The binder covered a patch on a hydrogenase maturation protease from Cyanophyceae, where helical stretches bearing acidic and hydrophobic side chains lay beside a tryptophan-containing loop. The binder itself was a 66-residue minibinder. Every structure and binding outcome described here came from a model, and none was measured.

Target sequence: MSAAAAAPGKGAGEGALLIGIGNPLRGDDGVGWHLVAGLGLQCHQLTPELAETVAAAERLLVVDAWLAPAGCGPLLRTVVPARGWQGDSHRIDPGELLAMASFLFGRQAPAHELLVPAFDFSCGERFSPRLQRLLPQAQRLLRGWLEGPVPVGPCMS

Starting binder sequence: PTQREIQVSQFLRLFRRVARKKFKKMTKEEAEKFAEPVKNGLGGMFPKEVYLQMYEVAKDVIKELF

A model of the two together, with the target as the first chain:
């Protein structure tokens, strides 16, 4: 058995975990799911079973559709870990997932959300024109997050 | 089952796996001491009902291993 690093996310952000949330069959709700295609995990929603994977990651980005205020573009924000999991909502949010990971595995990685404005949730795989116009911004934020702090090479012993 | 019940079940399965790994490296007495704070809901991280179920899981794992 090897003491392998965290399960690989591809690309420059070794140790980075991306989770894209949403239903790709419900219009703009699929934006998080699609943006991480080939880069991370694609889920309809966060579940407690992800706590182990999250605990193993060095960094976490959760990408999700967002009912944004008028005029807002995509937003990258820090996830504040929740004090715990209350279980009183239909969905687990990223802060609650971090709390579960910390409780079960004693690890809590730095985490962010990329919130992408979404406008049309009709049945279908197409993004609305308004979302399509924002995709370049969302993609730039995602790439910027992946490339984040440039790793200091191991020569710093 | 409700969404909450599904999520609690998923959490408890994960907790059971973690508890089994931990308790294999302990004496029975150590495992019982680990389980006591769970019974009392230490830290308020989960609803009381979830803590009670976690405690039952921990007791089952202790019985399984010891």
């Amino acid at each position: 058995m090897s003491a392998a690093a965290a399960a690989p996310g591809k690309g420059a952000g070794e140790g980075a975990l991306l989770i894209g949330i949403g239903n790709p069959l419900r219009g703009d709700d699929g934006v998080g799911w699609h943006l991480v295609a080939g880069l991370g995990l694609q889920c309809h929603q966060l579940t407690p079973e992800l706590a182990e994977t999250v605990a193993a990651a060095e960094r976490l980005l959760v990408v999700d559709a967002w009912l944004a205020p008028a005029g807002c573009g995509p937003l990258l924000r820090t996830v504040v870990p929740a004090r715990g999991w209350q279980g009183d909502s239909h969905r687990i949010d990223p802060g609650e997932l971090l709390a579960m990971a910390s409780f079960l595995f004693g690890r809590q990685a730095p985490a962010h959300e990329l919130l992408v404005p979404a406008f049309d949730f009709s049945c279908g795989e197409r993004f609305s024109p308004r979302l399509q116009r924002l995709l370049p911004q969302a993609q730039r934020l995602l790439r910027g997050w992946l490339e984040g702090p440039v790793p200091v090479g191991p020569c710093m012993s | 089952p409700t969404q909450r019940e599904i999520q609690v079940s998923q959490f408890l399965r994960l907790f059971r796996r973690v508890a089994r790994k931990k308790f294999k490296k302990m004496t029975k007495e150590e495992a019982e001491k680990f389980a006591e704070p769970v019974k009392n809901g230490l830290g308020g991280m989960f609803p009381k009902e979830v803590y009670l179920q976690m405690y039952e899981v921990a007791k089952d794992v202790i019985k399984e291993l010891f």

At the start, the binder's first helix ran across the patch, with Phe11 against the target's Pro48, Trp85, Met100, Phe103 and Leu104. The binder's Arg13 and Arg17 formed salt bridges with the target's Glu49 and Glu52, while a binder loop carrying Met45, Phe46 and Pro47 met the target's Trp85, Gln86 and Phe103. Each step swapped binder residues in the best design so far, the baseline, and was compared with it.

The first step swapped arginine 4 to glutamate and arginine 17 to tyrosine, and the binder carrying both was greatly impaired in predicted binding. In the first helix, Arg4 had hydrogen-bonded to the backbone of the target's Gly87, whereas Glu4 lay against its Asp88 and Ser89. Tyr17 reached the target's Glu52 with a hydrogen bond in place of the salt bridge. Removing positive charge near acidic residues plausibly hurt, though the two swaps could not be separated.

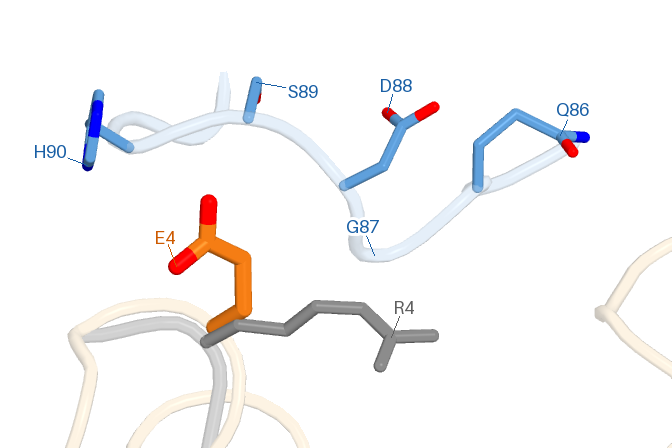
Arginine 4 to glutamate near the target's Gly87, Asp88 and Ser89, with the old side chain gray, the new one orange and target residues blue. The close-ups each come from a single predicted structure, whose polar contacts are dashed; the discussion ignores those that don't recur across predictions.

Phenylalanine 46 to leucine, in the binder's loop, probably left it binding less tightly in the model. Phe46 had touched both Trp85 and Phe103 of the target, but leucine reached only Trp85, and the binder's Phe15 also lost Phe103. The smaller side chain seemed unable to span the two rings.

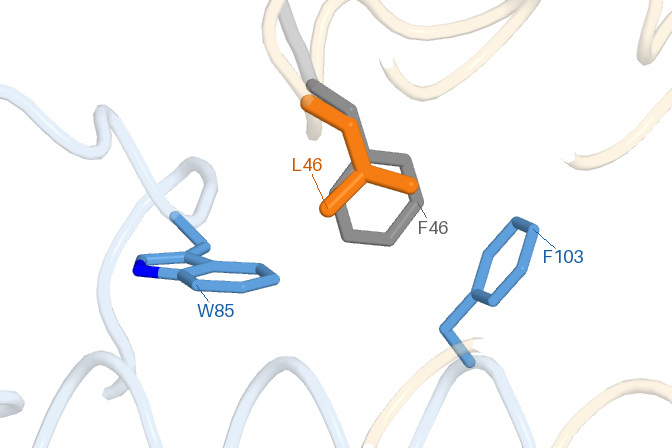
Phenylalanine 46 to leucine, with the target's Trp85 and Phe103.

With leucine 14 to isoleucine and methionine 45 to leucine together, predicted binding moved downward. Binder residue 14, in the first helix, traded the target's Leu104 and Phe105 for its Pro48 and Glu49. Leu45 kept methionine's backbone hydrogen bond to the target's Trp85 and its contact with Phe103, but the binder's Pro47 came off Gln86. Either swap could have been responsible.

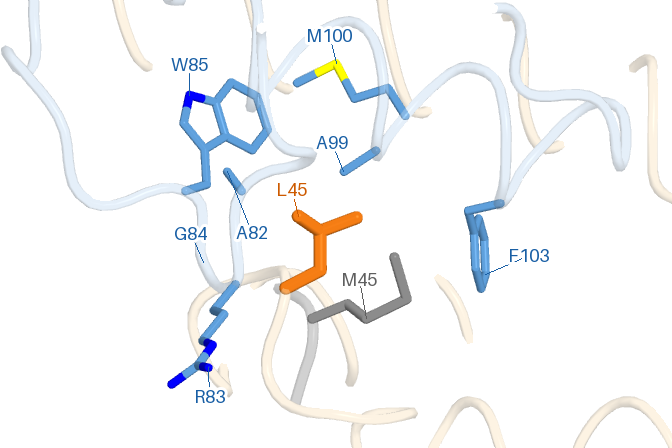
Methionine 45 to leucine, with the target's Arg83, Trp85 and Phe103.

Following leucine 14 to isoleucine alone, the complex showed essentially unchanged predicted binding. This time Ile14 kept the target's Leu104 and Phe105 while adding Pro48 and Glu49. That suggested the previous loss had come from the binder's Leu45, or from the combination.

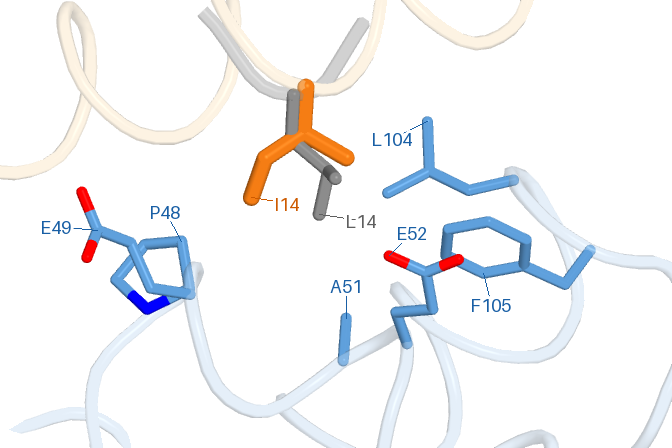
Leucine 14 to isoleucine, with the target's Pro48, Glu49, Leu104 and Phe105.

For glutamine 7 to glutamate, in the first helix, the computed verdict was unfavorable. Glu7 still lay against the target's Pro48, Trp85 and Ile92, but lacked glutamine's hydrogen bond to the His90 backbone, and the binder's Pro47 again lost Gln86. A negative charge was probably costly in such nonpolar surroundings.

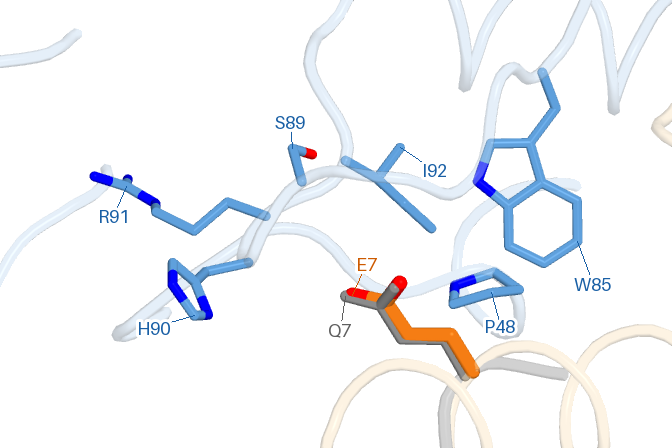
Glutamine 7 to glutamate, with the target's Pro48, Trp85, His90 and Ile92.

When proline 47 to aspartate was introduced in the binder's loop, the modelled complex was about as tight as the baseline. Proline had rested on the target's Gln86, which aspartate only grazed, so that contact seemed to matter little.

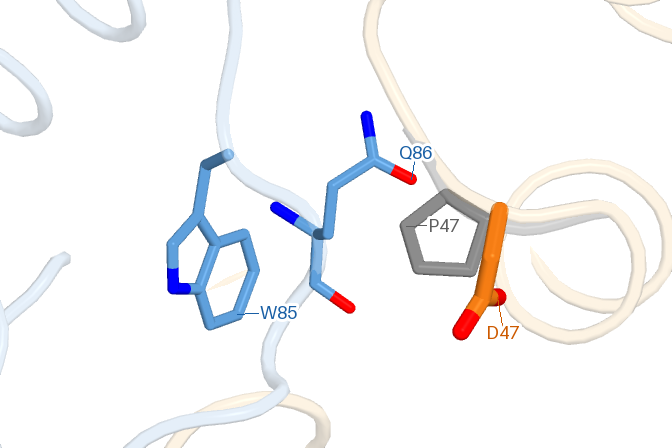
Proline 47 to aspartate, with the target's Trp85 and Gln86.

Carrying valine 8 to tryptophan and methionine 45 to tryptophan, the binder was severely impaired in predicted binding. Trp8, in the first helix, added the target's Met100 to valine's contact with Trp85. Trp45 lay on the target's Ala99, Ser102 and Phe103, without the backbone bond to Trp85. The binder's Arg4 left Gly87 for Trp85 and a salt bridge with Glu96, while its Gln7 and Phe11 both lost Trp85. Together, the bulky rings appeared to disrupt the fit around the target's tryptophan.

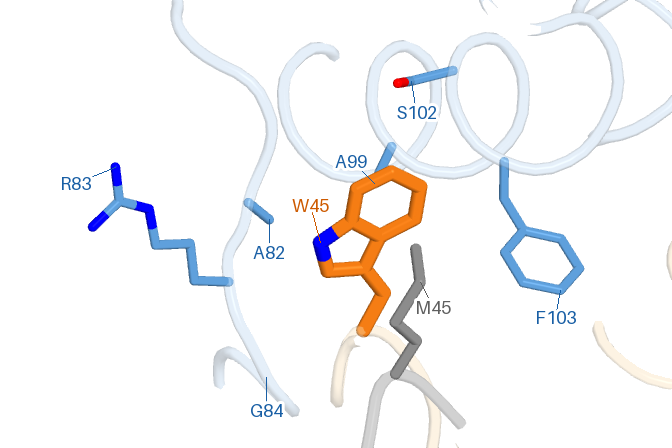
Methionine 45 to tryptophan, with the target's Ala99, Ser102 and Phe103.

Glutamine 10 to lysine, in the first helix, probably loosened the modelled complex. Like glutamine, lysine touched the target's Pro48 and Glu49, but no salt bridge formed. Meanwhile the binder's Gln7 lost the target's His90 and Ile92, and its Phe11 lost Phe103, suggesting that the helix sat less well.

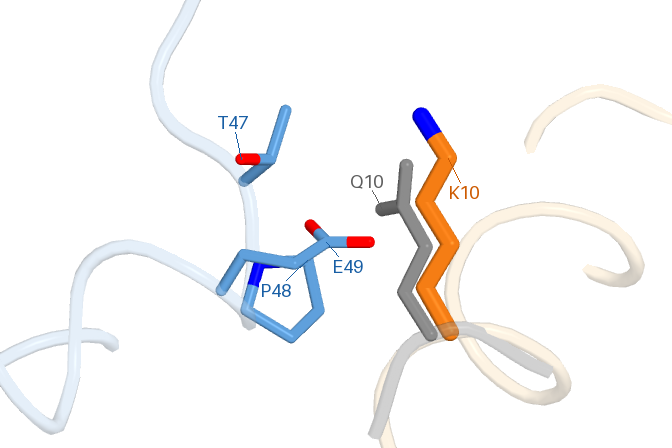
Glutamine 10 to lysine, with the target's Thr47, Pro48 and Glu49.

With phenylalanine 46 to serine, predicted binding went sharply downward. The model could not place this binder with confidence, so there were no new contacts to read. A small polar group presumably could not replace the ring that had bridged the target's Trp85 and Phe103.

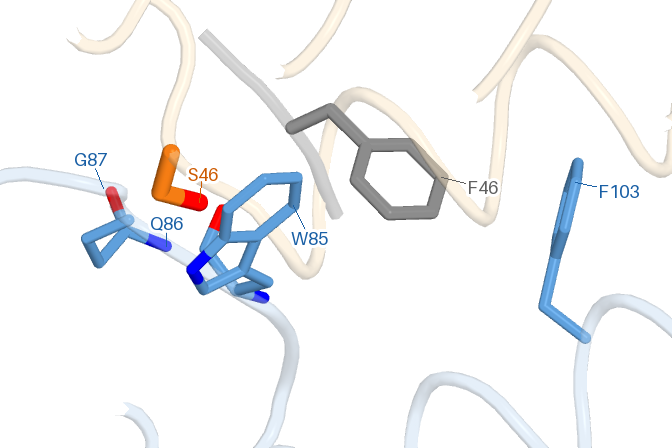
Phenylalanine 46 to serine, laid onto the earlier design's pose, with the target's Trp85 and Phe103.

Following methionine 45 to glutamate, computed binding stayed about level. Glu45 gave up both the backbone bond to the target's Trp85 and the contact with Phe103, and lay against Arg83 instead. That positive neighbor may have offered some compensation, although no salt bridge was seen.

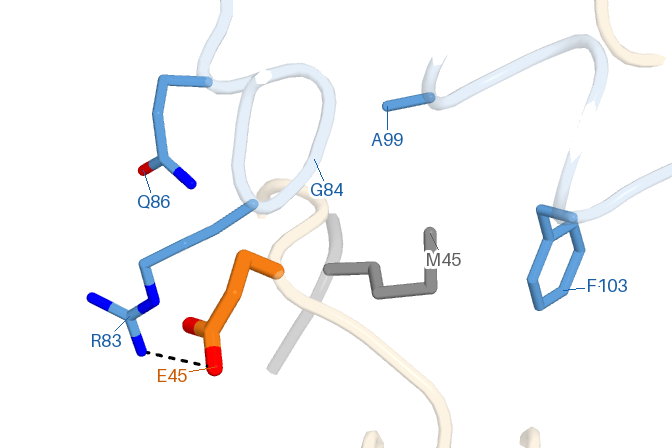
Methionine 45 to glutamate, with the target's Arg83, Gly84 and Phe103.

For lysine 22 to arginine, late in the first helix, the predicted verdict was neutral. Lysine had made no lasting contact, and arginine merely brushed the target's Phe103 and Leu104, as expected of a conservative swap at the rim.

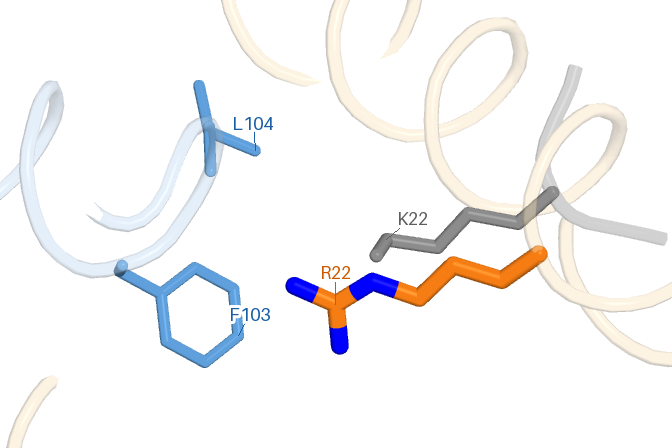
Lysine 22 to arginine, with the target's Phe103 and Leu104.

When arginine 4 to glutamine and phenylalanine 46 to tryptophan were introduced, the modelled complex was weaker. Gln4 lost arginine's hold on the target's Gly87 and found no stable substitute. Trp46 kept the target's Trp85 but exchanged Phe103 for Met100, and the binder's Pro47 left Gln86. The lost Phe103 contact echoed leucine at this position, but neither swap could be blamed alone.

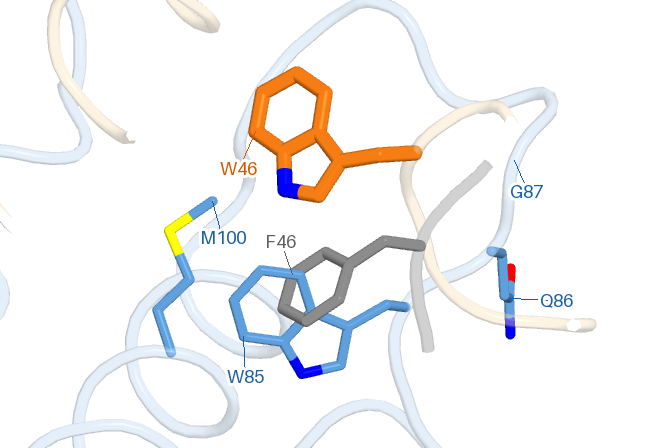
Phenylalanine 46 to tryptophan, with the old binder laid onto the new pose and the target's Trp85 and Met100.

Carrying glutamine 10 to asparagine, the binder was impaired in predicted binding. The shorter amide lost the target's Pro48 and scarcely reached Glu49. The binder's Gln7 moved its backbone-directed hydrogen bond from the target's His90 to Leu46, its Arg4 lost the bond to Gly87, and its Phe11 lost Phe103. As with lysine, replacing Gln10 seemed to unsettle its neighbors.

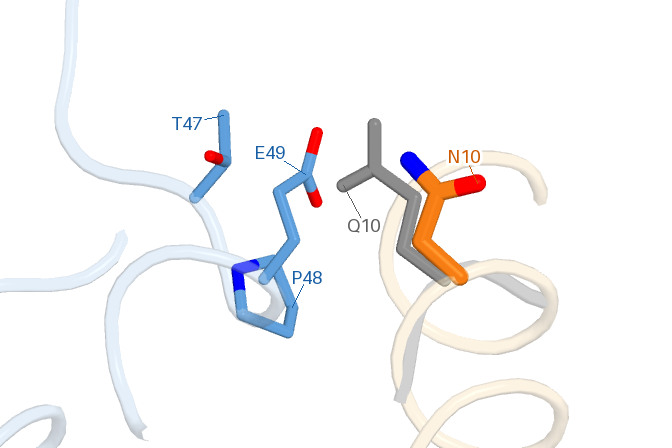
Glutamine 10 to asparagine, with the target's Thr47, Pro48 and Glu49.

Leucine 14 to serine probably left the binder holding on less tightly in the model. Where leucine had rested on the target's Leu104 and Phe105, serine only skimmed Pro48 and Leu104. Since isoleucine alone had been tolerated, hydrophobic bulk seemed to be the requirement.

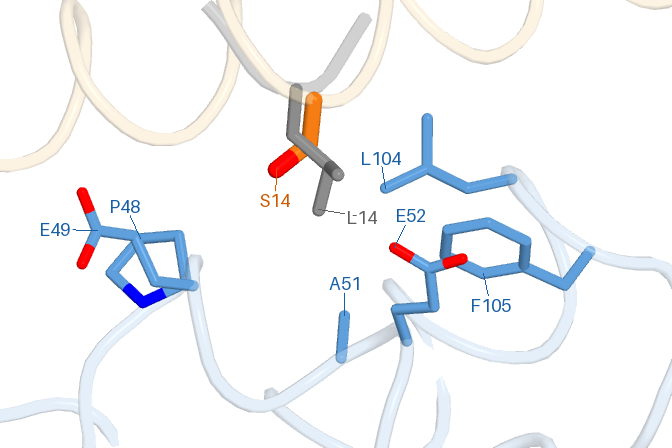
Leucine 14 to serine, with the target's Pro48, Leu104 and Phe105.

With glutamine 7 to histidine, predicted binding moved upward, and this design became the baseline. His7 kept the target's Pro48, Trp85 and Ile92 but, like glutamate, lacked the bond to His90, so that bond was evidently dispensable. A flat, largely neutral ring may have suited this nonpolar niche better than either an amide or a carboxylate.

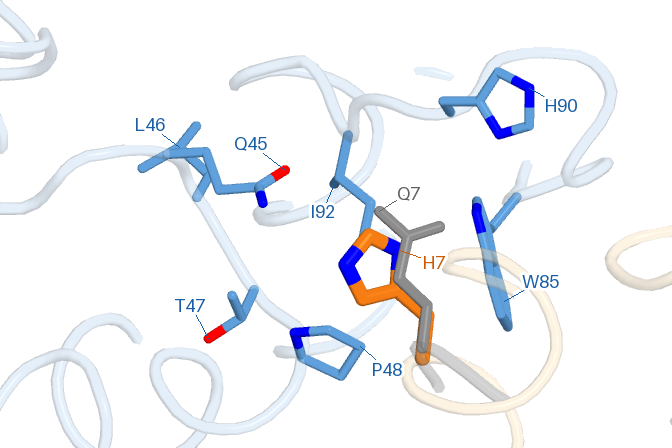
Glutamine 7 to histidine, with the target's Pro48, Trp85, His90 and Ile92.

Following methionine 54 to tryptophan, in the binder's third helix, the complex showed impaired predicted binding. Both side chains touched the target's Phe103, but with tryptophan the binder's Phe15 lost that residue, its Val18 lost Leu104, and its Met45 lost a backbone hydrogen bond with Gln86. The larger ring probably crowded its neighbors.

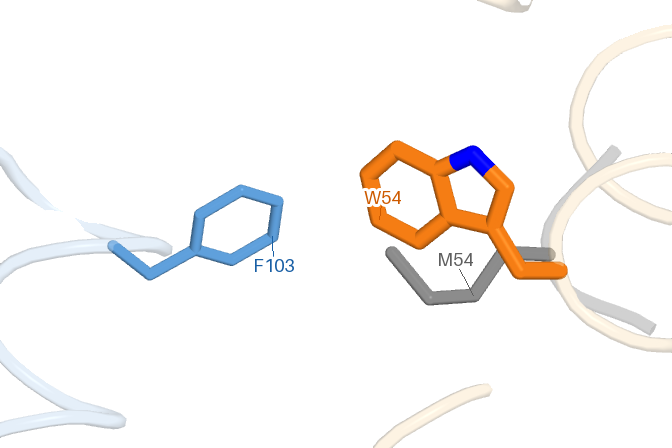
Methionine 54 to tryptophan, with the target's Phe103.

For glutamine 3 to isoleucine together with tyrosine 51 to histidine, the computed verdict was favorable, and both swaps joined the baseline. Binder residue 3, early in the first helix, only grazed the target's Gln45 and His90 before and after, and residue 51, in the third helix, made no lasting target contact in either form. The binder's His7 gained the target's Thr47, while its Met45 lost Gly84. These small shifts did not explain the gain or assign it to either swap.

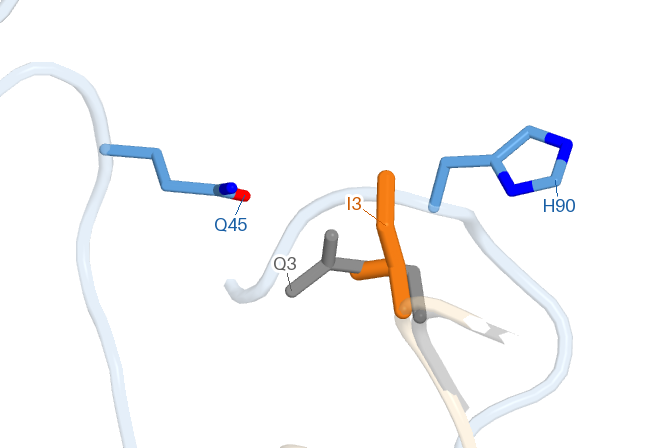
Glutamine 3 to isoleucine, with the target's Gln45 and His90.

When isoleucine 3 to glutamine and methionine 45 to leucine were introduced, the modelled complex was weaker. The restored Gln3 rested on the target's His90, and the binder's His7 lost Thr47. Leu45 kept methionine's backbone bonds with the target's Trp85 and Gln86, along with the Phe103 contact. Leu45 had now appeared twice in weaker predicted designs, but never on its own.

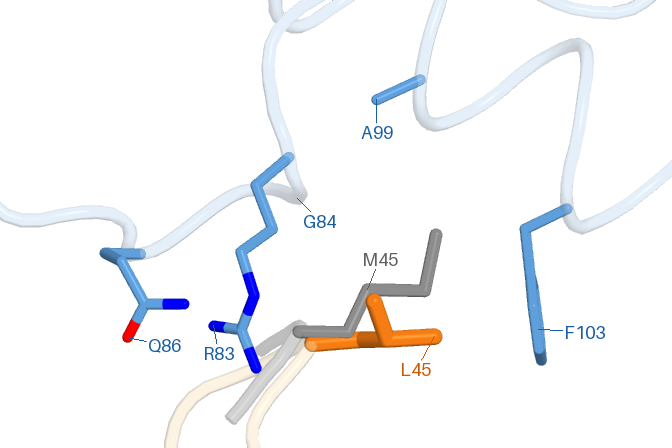
Methionine 45 to leucine, with the target's Arg83, Gln86 and Phe103.

The best design overall therefore carried glutamine 3 to isoleucine, glutamine 7 to histidine and tyrosine 51 to histidine. It was predicted to bind far better than the starting binder, with a confidently modelled interface.

Final binder sequence: PTIREIHVSQFLRLFRRVARKKFKKMTKEEAEKFAEPVKNGLGGMFPKEVHLQMYEVAKDVIKELF

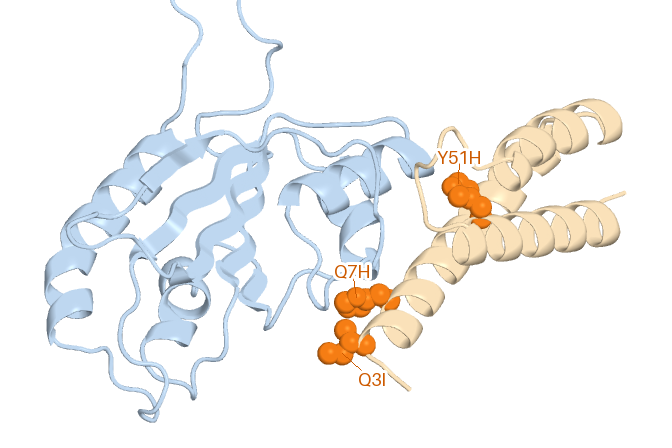
The whole final complex, with the target pale blue, the binder pale orange and the side chains that differ from the start as orange spheres.

Taken together, the predictions favored a binder that covered the target's Pro48, Trp85, Phe103 and Leu104 with closely fitted, mostly hydrophobic side chains. On the binder, that meant phenylalanine at 46, leucine or isoleucine at 14, methionine at 54 and histidine at 7, around the central Phe11 and Phe15, which were never varied. Glutamine was preferred at 10, beside the target's Pro48 and Glu49. The best design also kept Arg4 on the target's Gly87 and Arg13 and Arg17 on its Glu49 and Glu52, and it carried Ile3 and His51 as a pair, though none of these was tested singly. The binder tolerated arginine at 22, glutamate at 45 and aspartate at 47. The predictions argued against shrinking residue 14 or 46, putting a negative charge at 7, stripping out Arg4 and Arg17 together, or forcing tryptophan in at 54 or at 8 and 45 together.